Substitutions in a nanobody designed against an archaeal thioredoxin

The target was thioredoxin from Thermosphaera aggregans: MYELNSREEFERALTANELVIIEYYYPGSKESSILSETIKELEKHIDPNIFVCKVNALREDITGEKLSPTPLIRVYYKGAMIFEQKGVFENLDLNVQVLRRGIRSTLASKGVKIRV

The starting binder was a 125-residue nanobody: QVQLQESGGGLVQAGGSLRLSCAASGRTSSIKAMGWFRQAPGKEREFVAAILWLFDSTKYVDSVKGRFTISRDNSKNTVYLEMNSLKPEDTAVYYCGASKRNRGVSDDPEDYAYWGQGTQVTVSS

Predicted structure:
Amino acid sequence: MYELNSREEFERALTANELVIIEYYYPGSKESSILSETIKELEKHIDPNIFVCKVNALREDITGEKLSPTPLIRVYYKGAMIFEQKGVFENLDLNVQVLRRGIRSTLASKGVKIRV
Amino acid sequence: QVQLQESGGGLVQAGGSLRLSCAASGRTSSIKAMGWFRQAPGKEREFVAAILWLFDSTKYVDSVKGRFTISRDNSKNTVYLEMNSLKPEDTAVYYCGASKRNRGVSDDPEDYAYWGQGTQVTVSS
């Protein structure tokens, strides 16, 4: 998974890609590790054109905001956030199903036909 | 949909240098990463280096680190492999691959949808 290392990269990820999934991770967090494994499994099922990446949530200079100390996933469509989930379940399969349903629902409400 | 054309291979003495090029044409907007692989006679195709199309993210096999440099020129839809301090063990056909997967750099040939015809590199001792 590509890690965004600057504000310029963060903004370019959003402007250069139609759909972006960003993991906001905390270094050394067990919940972040579970979310990373969840996203690895999710990647197998989704449109190959979707950009999947991560950012250190402690890097306010990159994210532009101060975030709560919990793992976070956001989905961006044409540069705008359309989906956010805070936290993660222990069960990997449950996490994947919850993410897929939530993202699909949001995309459907906007008439967006991208496979998730 | 994407055609890849390698060039720049040849015969060189050990310690020498070569620069490979791989030019992409067709639906180049689908390319998310490009890589170099090599295959010596009787061996499986092995990963050499890869670069992400959007960012300057690179990956190398350990045996070429410090000797080979991958780079790109997006305006020409071209990637390069600058090979320095060449060894006889570097002798192989070098293949360029292009990936449609927007997941970062990969060393797995199954992640590459398009391939060139290859260019021969021969390093004499």

All structures and binding effects described here were computed rather than measured. Numbering runs sequentially along each chain and follows no antibody scheme.

The site had two adjoining parts. On one side, binder CDR2 residues Leu52, Leu54, Phe55 and Ser57 covered a surface formed by target Tyr2, the strand residue Phe51 and a helix bearing Glu9, Arg12, Ala13 and Ala16. On the other, binder CDR3 residues Asn102 and Arg103 met target Asn17 and the stretch from helical Glu43 through a loop to Val52. Binder Lys32, in CDR1, hydrogen-bonded to target Asn49.

1. Following Ser57Ala/Ser99Asp, the binder was predicted to bind much more strongly. Ala57 lay against target Tyr2 as the serine had, and CDR3 position 99 made no steady contact before or after. Binder Leu54 traded target Ala16 for Phe51, while binder Phe55 reached target Leu4. Better seating of CDR2 may have helped, but neither substitution could be credited alone. This variant became the running best.

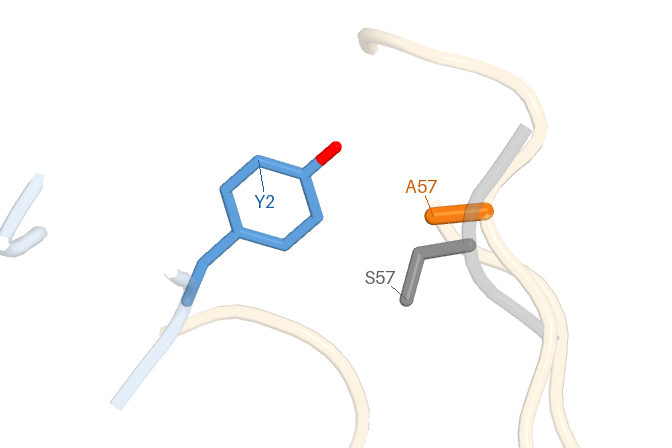
Ser57Ala beside target Tyr2, with the old side chain in gray, the new one in orange and target residues in blue. Dashes in these pictures mark polar contacts in a single prediction; only those that persist from model to model count as bonds in the text.

2. With Arg101Ile, predicted binding was greatly weakened relative to the running best. This CDR3 arginine had only grazed target Pro48, yet the variant could not be placed reliably on the target. So slight a contact does not explain the loss, although a β-branched residue might have disturbed the loop just ahead of Asn102.

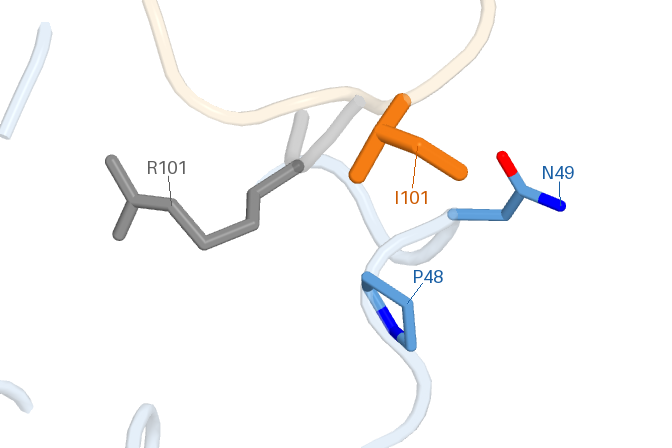
Arg101Ile near target Pro48 and Asn49.

3. The Lys100Arg/Asn102Met/Arg103Asp variant's modelled grip was far looser, and no dependable binding mode emerged. Lys100 had been peripheral, but Asn102 had hydrogen-bonded to target Asn17 and the Asn49 backbone, and paired its own backbone with Pro48 and Val52. Arg103 had bonded to the target backbone at Glu43, Ile46, Asp47, Pro48 and Ile50. Methionine lacks the amide and aspartate reverses the charge, so either could have undone this network.

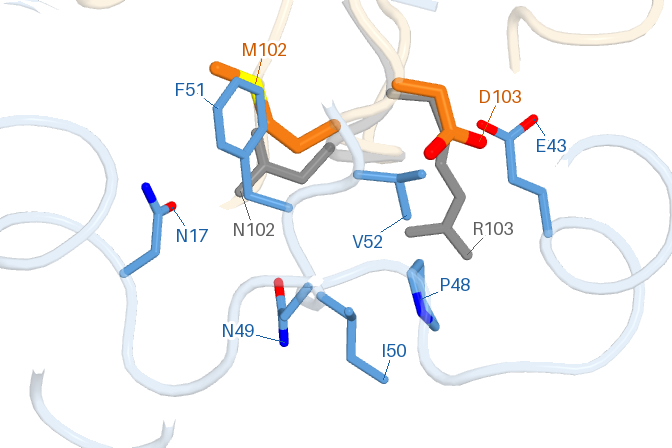
Asn102Met/Arg103Asp, laid onto the earlier design's pose, with target Asn17, Glu43 and Pro48 through Val52.

4. When Leu54Arg was made, computed affinity fell steeply, leaving the pose uncertain. Binder Leu54 had packed against target Arg12 and Phe51, with a backbone hydrogen bond to Arg12. The substitution presumably put one positive charge beside another, where a nonpolar side chain had been comfortable.

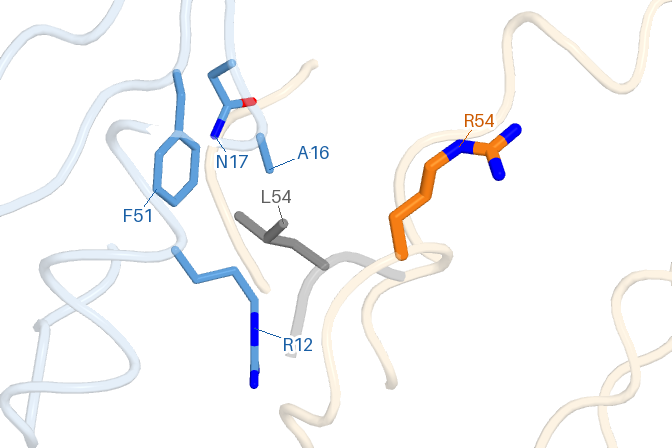
Leu54Arg with target Arg12, Ala16, Asn17 and Phe51.

5. The Asn102Tyr variant was predicted to bind much worse and yielded no convincing complex. The asparagine had fitted against target Asn49, Ile50 and Phe51 while making its hydrogen bonds. A bulky ring probably could neither reproduce that polar geometry nor let the two backbones approach closely.

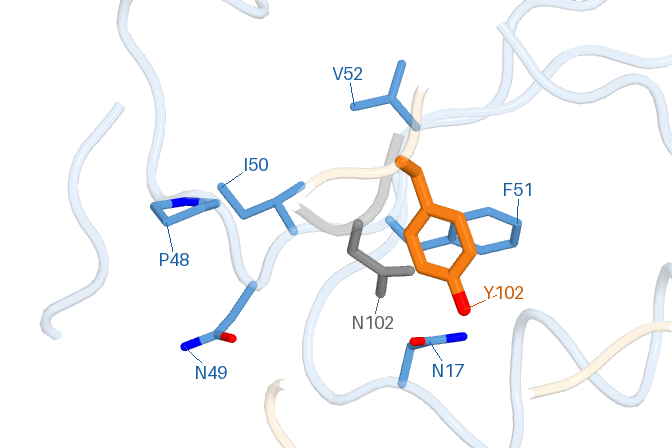
Asn102Tyr with target Asn17 and Pro48 through Val52.

6. With Leu52Phe, predicted recognition of the target improved. The binder's leucine had touched only target Tyr2, whereas the phenylalanine packed against both Tyr2 and Phe51. Spanning these aromatic rings apparently outweighed the loss of binder Phe55's contact with target Ala13. The substitution was carried forward.

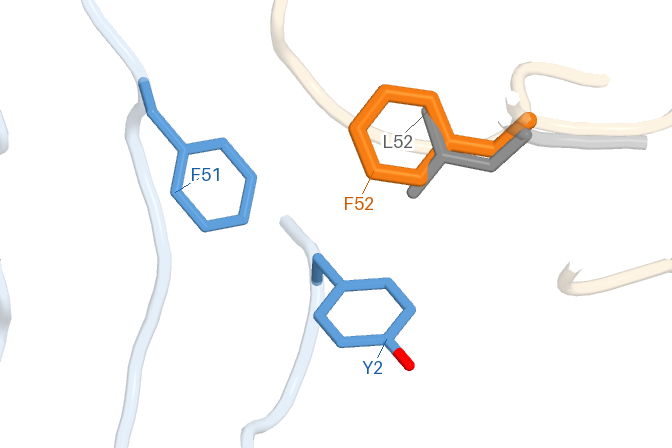
Leu52Phe with target Tyr2 and Phe51.

7. Following Leu54Phe/Lys100Leu/Asp107Glu, the binder was expected to bind about as strongly as before. Phe54 kept target Arg12 and Phe51, added Ala13 and Ala16, and made a backbone hydrogen bond to Arg12. In CDR3, position 100 still only brushed target Pro48, position 107 made no lasting contact, and Arg103 gained a backbone pairing with target Tyr2. The extra contacts brought no net benefit, and the running best stood.

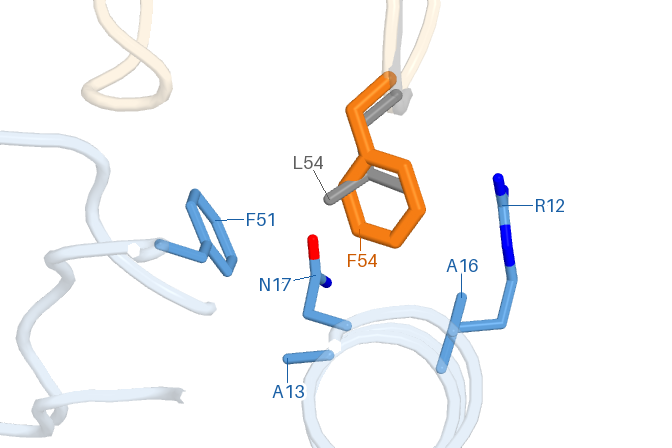
Leu54Phe with target Arg12, Ala13, Ala16 and Phe51.

8. For Lys32Arg/Leu54Ile/Phe55Met, computed binding was sharply weakened. Arg32 hydrogen-bonded to target Asn49, which the lysine by then scarcely reached. However, Ile54 made a backbone bond to target Arg12 without the leucine's packing on Arg12 and Phe51, and Met55 exchanged target Leu4 for Ala13. Poorer CDR2 packing was a plausible cause, though no substitution was tested alone.

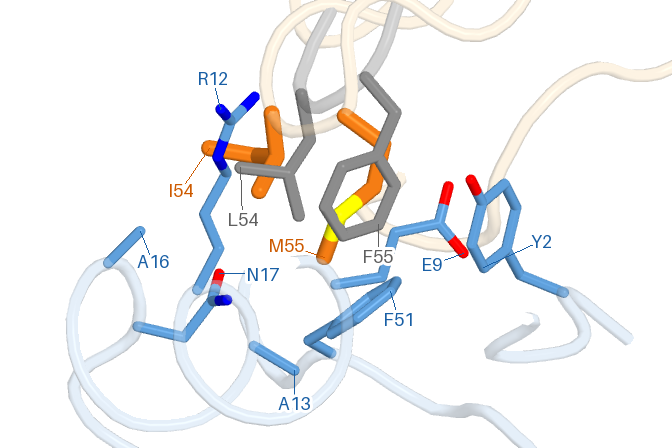
Leu54Ile/Phe55Met with target Tyr2, Glu9, Arg12, Ala13 and Phe51.

9. The Ser30Thr/Trp53Phe/Val105Ile variant's predicted grip was tighter than before. These positions, one in each CDR, had no steady contact with the target in either form, so the contacts did not explain the gain. All three substitutions passed into the running best.

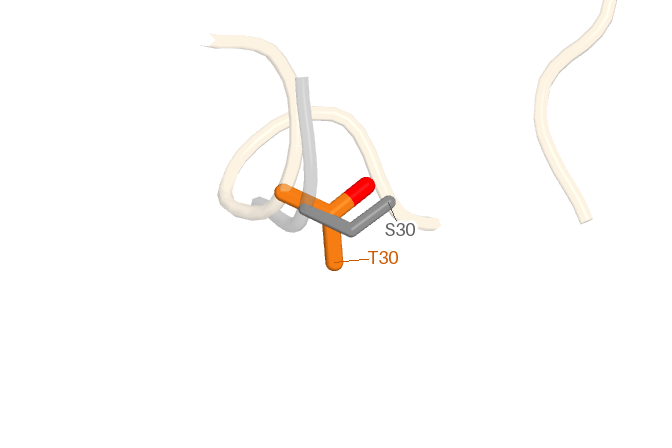
Ser30Thr, with no target residue close enough to be drawn.

10. When Arg103Met was made, modelled affinity slipped. The methionine packed against target Met1, Glu43 and Val52 and paired its backbone with Tyr2, but the arginine's hydrogen bonds to the target loop were gone. Binder Arg101 gained a salt bridge with target Glu43, and binder Lys32 a hydrogen bond to target Asn49. These apparently compensated only in part.

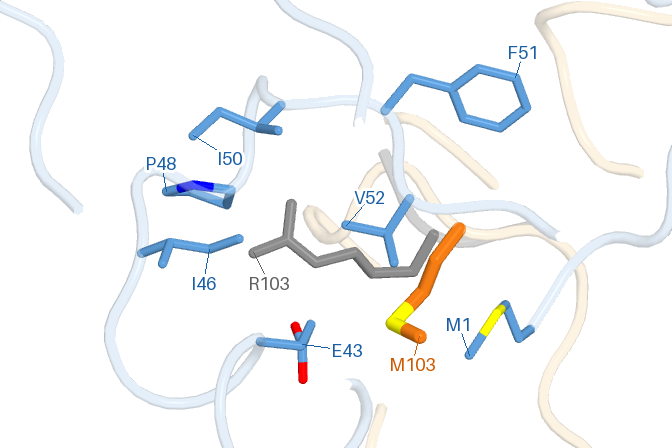
Arg103Met with target Met1, Glu43, Ile46, Pro48, Ile50 and Val52.

11. The Phe52Thr variant was computed to bind worse. The threonine lost target Phe51 and only skimmed Tyr2, suggesting that a short, polar side chain could not cover this aromatic patch.

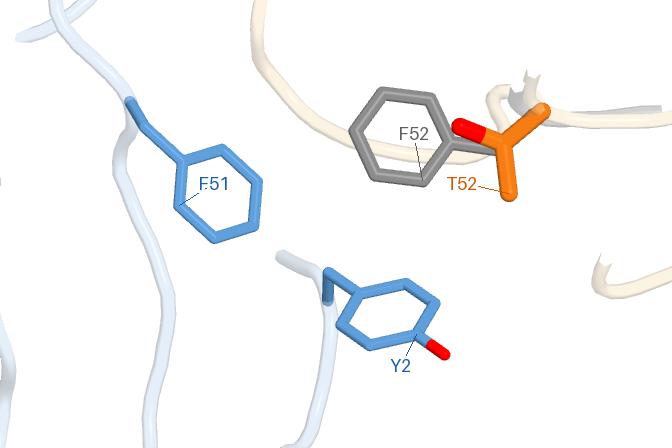
Phe52Thr with target Tyr2 and Phe51.

12. With Phe52Gly/Leu54Phe, predicted recognition deteriorated severely. Gly52 held neither target Tyr2 nor Phe51, while Phe54 made the same contacts as in variant 7. Binder Arg103 lost its bond to the target Ile46 backbone, and new salt bridges, from Arg103 to target Glu43 and binder Asp108 to target Lys40, did not rescue the variant. Since Phe54 had been tolerated in other company, the glycine was the likelier cause.

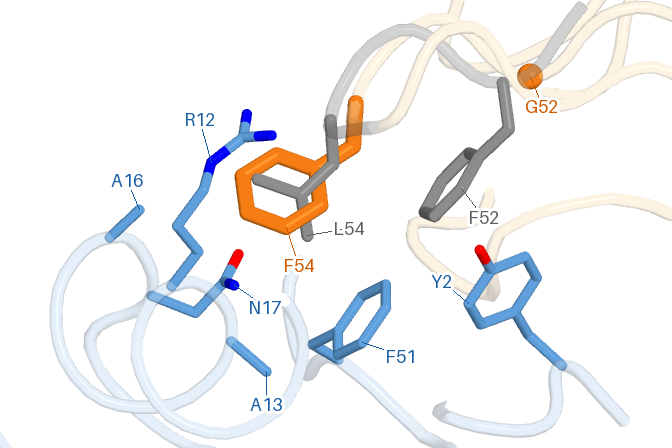
Phe52Gly/Leu54Phe with target Tyr2, Arg12, Ala13, Ala16 and Phe51.

13. Following Ala57Thr, predicted binding was about as strong as before. The threonine kept the packing on target Tyr2 and added a hydrogen bond to it, perhaps gaining no more than it cost to strip water from the hydroxyl. Ala57 was retained.

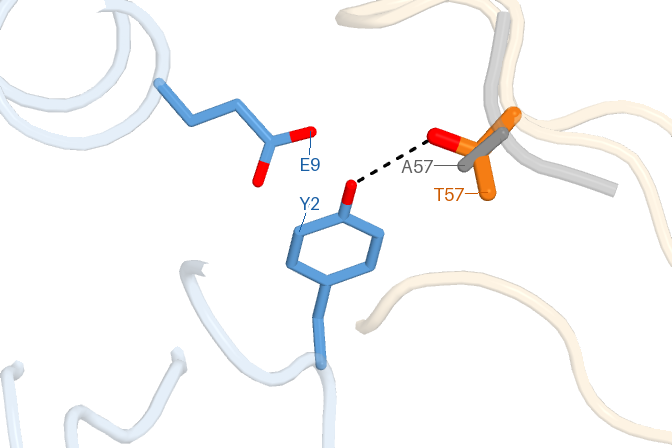
Ala57Thr with target Tyr2 and Glu9.

14. For Phe52Met, computed binding was essentially unchanged. The methionine reached both target Tyr2 and Phe51, and binder Asn102 picked up packing on target Ile50. This suggested that position 52 needed nonpolar reach more than an aromatic ring. Phe52 stayed in the running best.

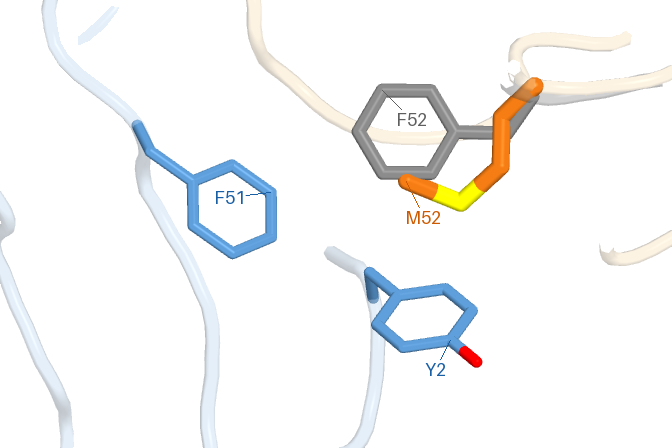
Phe52Met with target Tyr2 and Phe51.

15. The Phe52Tyr/Leu54Phe/Arg101Lys variant's modelled grip was looser. Tyr52 retained target Tyr2 and Phe51, and Lys101 settled against Pro48, but Phe54 lay on Arg12 and Ala16 without reaching Phe51. Binder Asn102 also lost its bond to the target Asn49 backbone, although binder Lys32 bonded to Asn49 and Arg103 paired with the target Tyr2 backbone. The lost contacts may have mattered more, but no single substitution could be blamed.

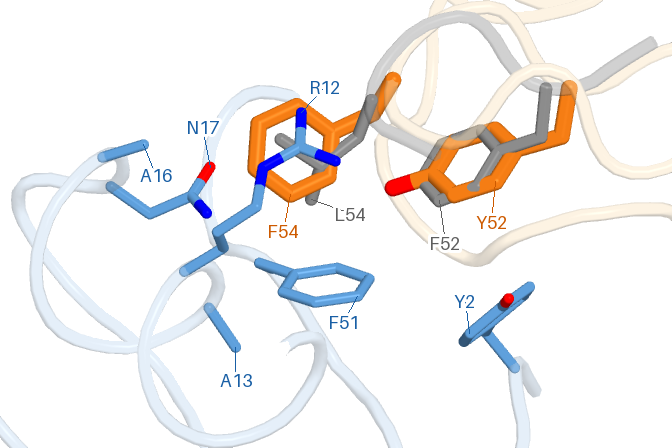
Phe52Tyr/Leu54Phe with target Tyr2, Arg12, Ala16 and Phe51.

16. When Arg103Lys was made, expected affinity dropped sharply. The lysine packed on target Glu43 and formed a salt bridge with it, but lost all the arginine's bonds to the target backbone, along with its packing on Ile46, Pro48 and Val52. Charge alone thus seemed insufficient. The broad guanidinium group can donate hydrogen bonds to several carbonyls across a loop, which a compact amino group cannot match.

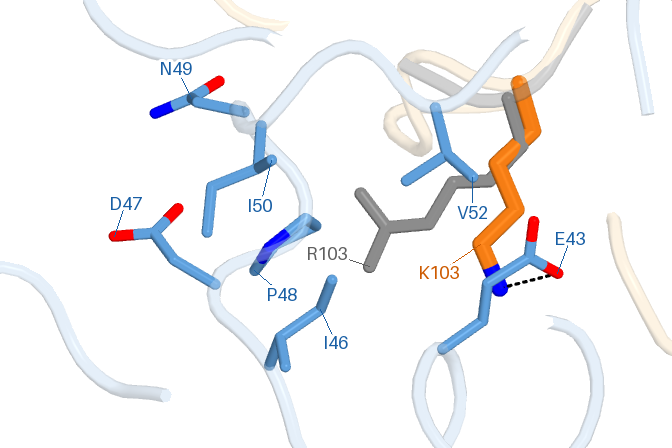
Arg103Lys with target Glu43, Ile46 through Ile50, and Val52.

The best design overall was variant 9, which carried Ser30Thr/Leu52Phe/Trp53Phe/Ser57Ala/Ser99Asp/Val105Ile. It had a confidently modelled interface and was predicted to bind far better than the starting nanobody.

Its sequence was: QVQLQESGGGLVQAGGSLRLSCAASGRTSTIKAMGWFRQAPGKEREFVAAIFFLFDATKYVDSVKGRFTISRDNSKNTVYLEMNSLKPEDTAVYYCGADKRNRGISDDPEDYAYWGQGTQVTVSS

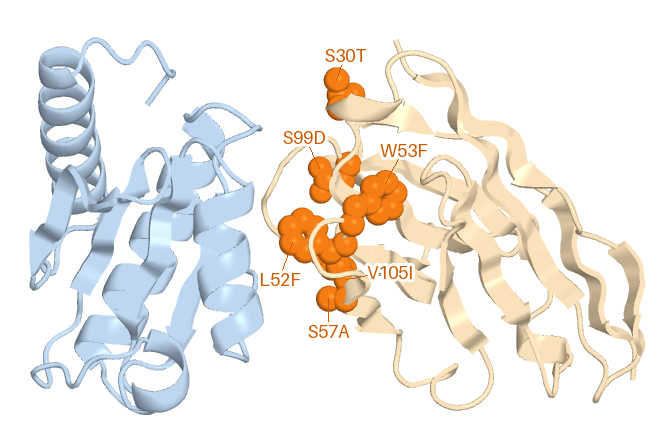
The final complex, with the target in pale blue, the binder in pale orange and side chains that differ from the start as orange spheres.

Against this target, the predictions favored a polar CDR3 anchor beside a nonpolar CDR2 patch. The anchor was binder Asn102, a compact amide meeting target Asn17 and the backbone from Pro48 to Val52, together with Arg103, whose guanidinium served the backbone between target Glu43 and Ile50. Tyrosine at 102, methionine or lysine at 103, and isoleucine at neighboring 101 were all disfavored.

In the patch, the predictions favored phenylalanine or methionine at binder position 52, long enough to span target Tyr2 and Phe51, and argued against short side chains there. Position 54 suited leucine against target Arg12 and Phe51, tolerated phenylalanine in one combination, and fared badly with arginine. Phe55, covering target Tyr2, Leu4, Glu9, Arg12 and Phe51, looked worth keeping, though it was never varied alone, and position 57 accepted alanine or threonine. New salt bridges or stray hydrogen bonds were not predicted to make up for losing either the anchor or the patch.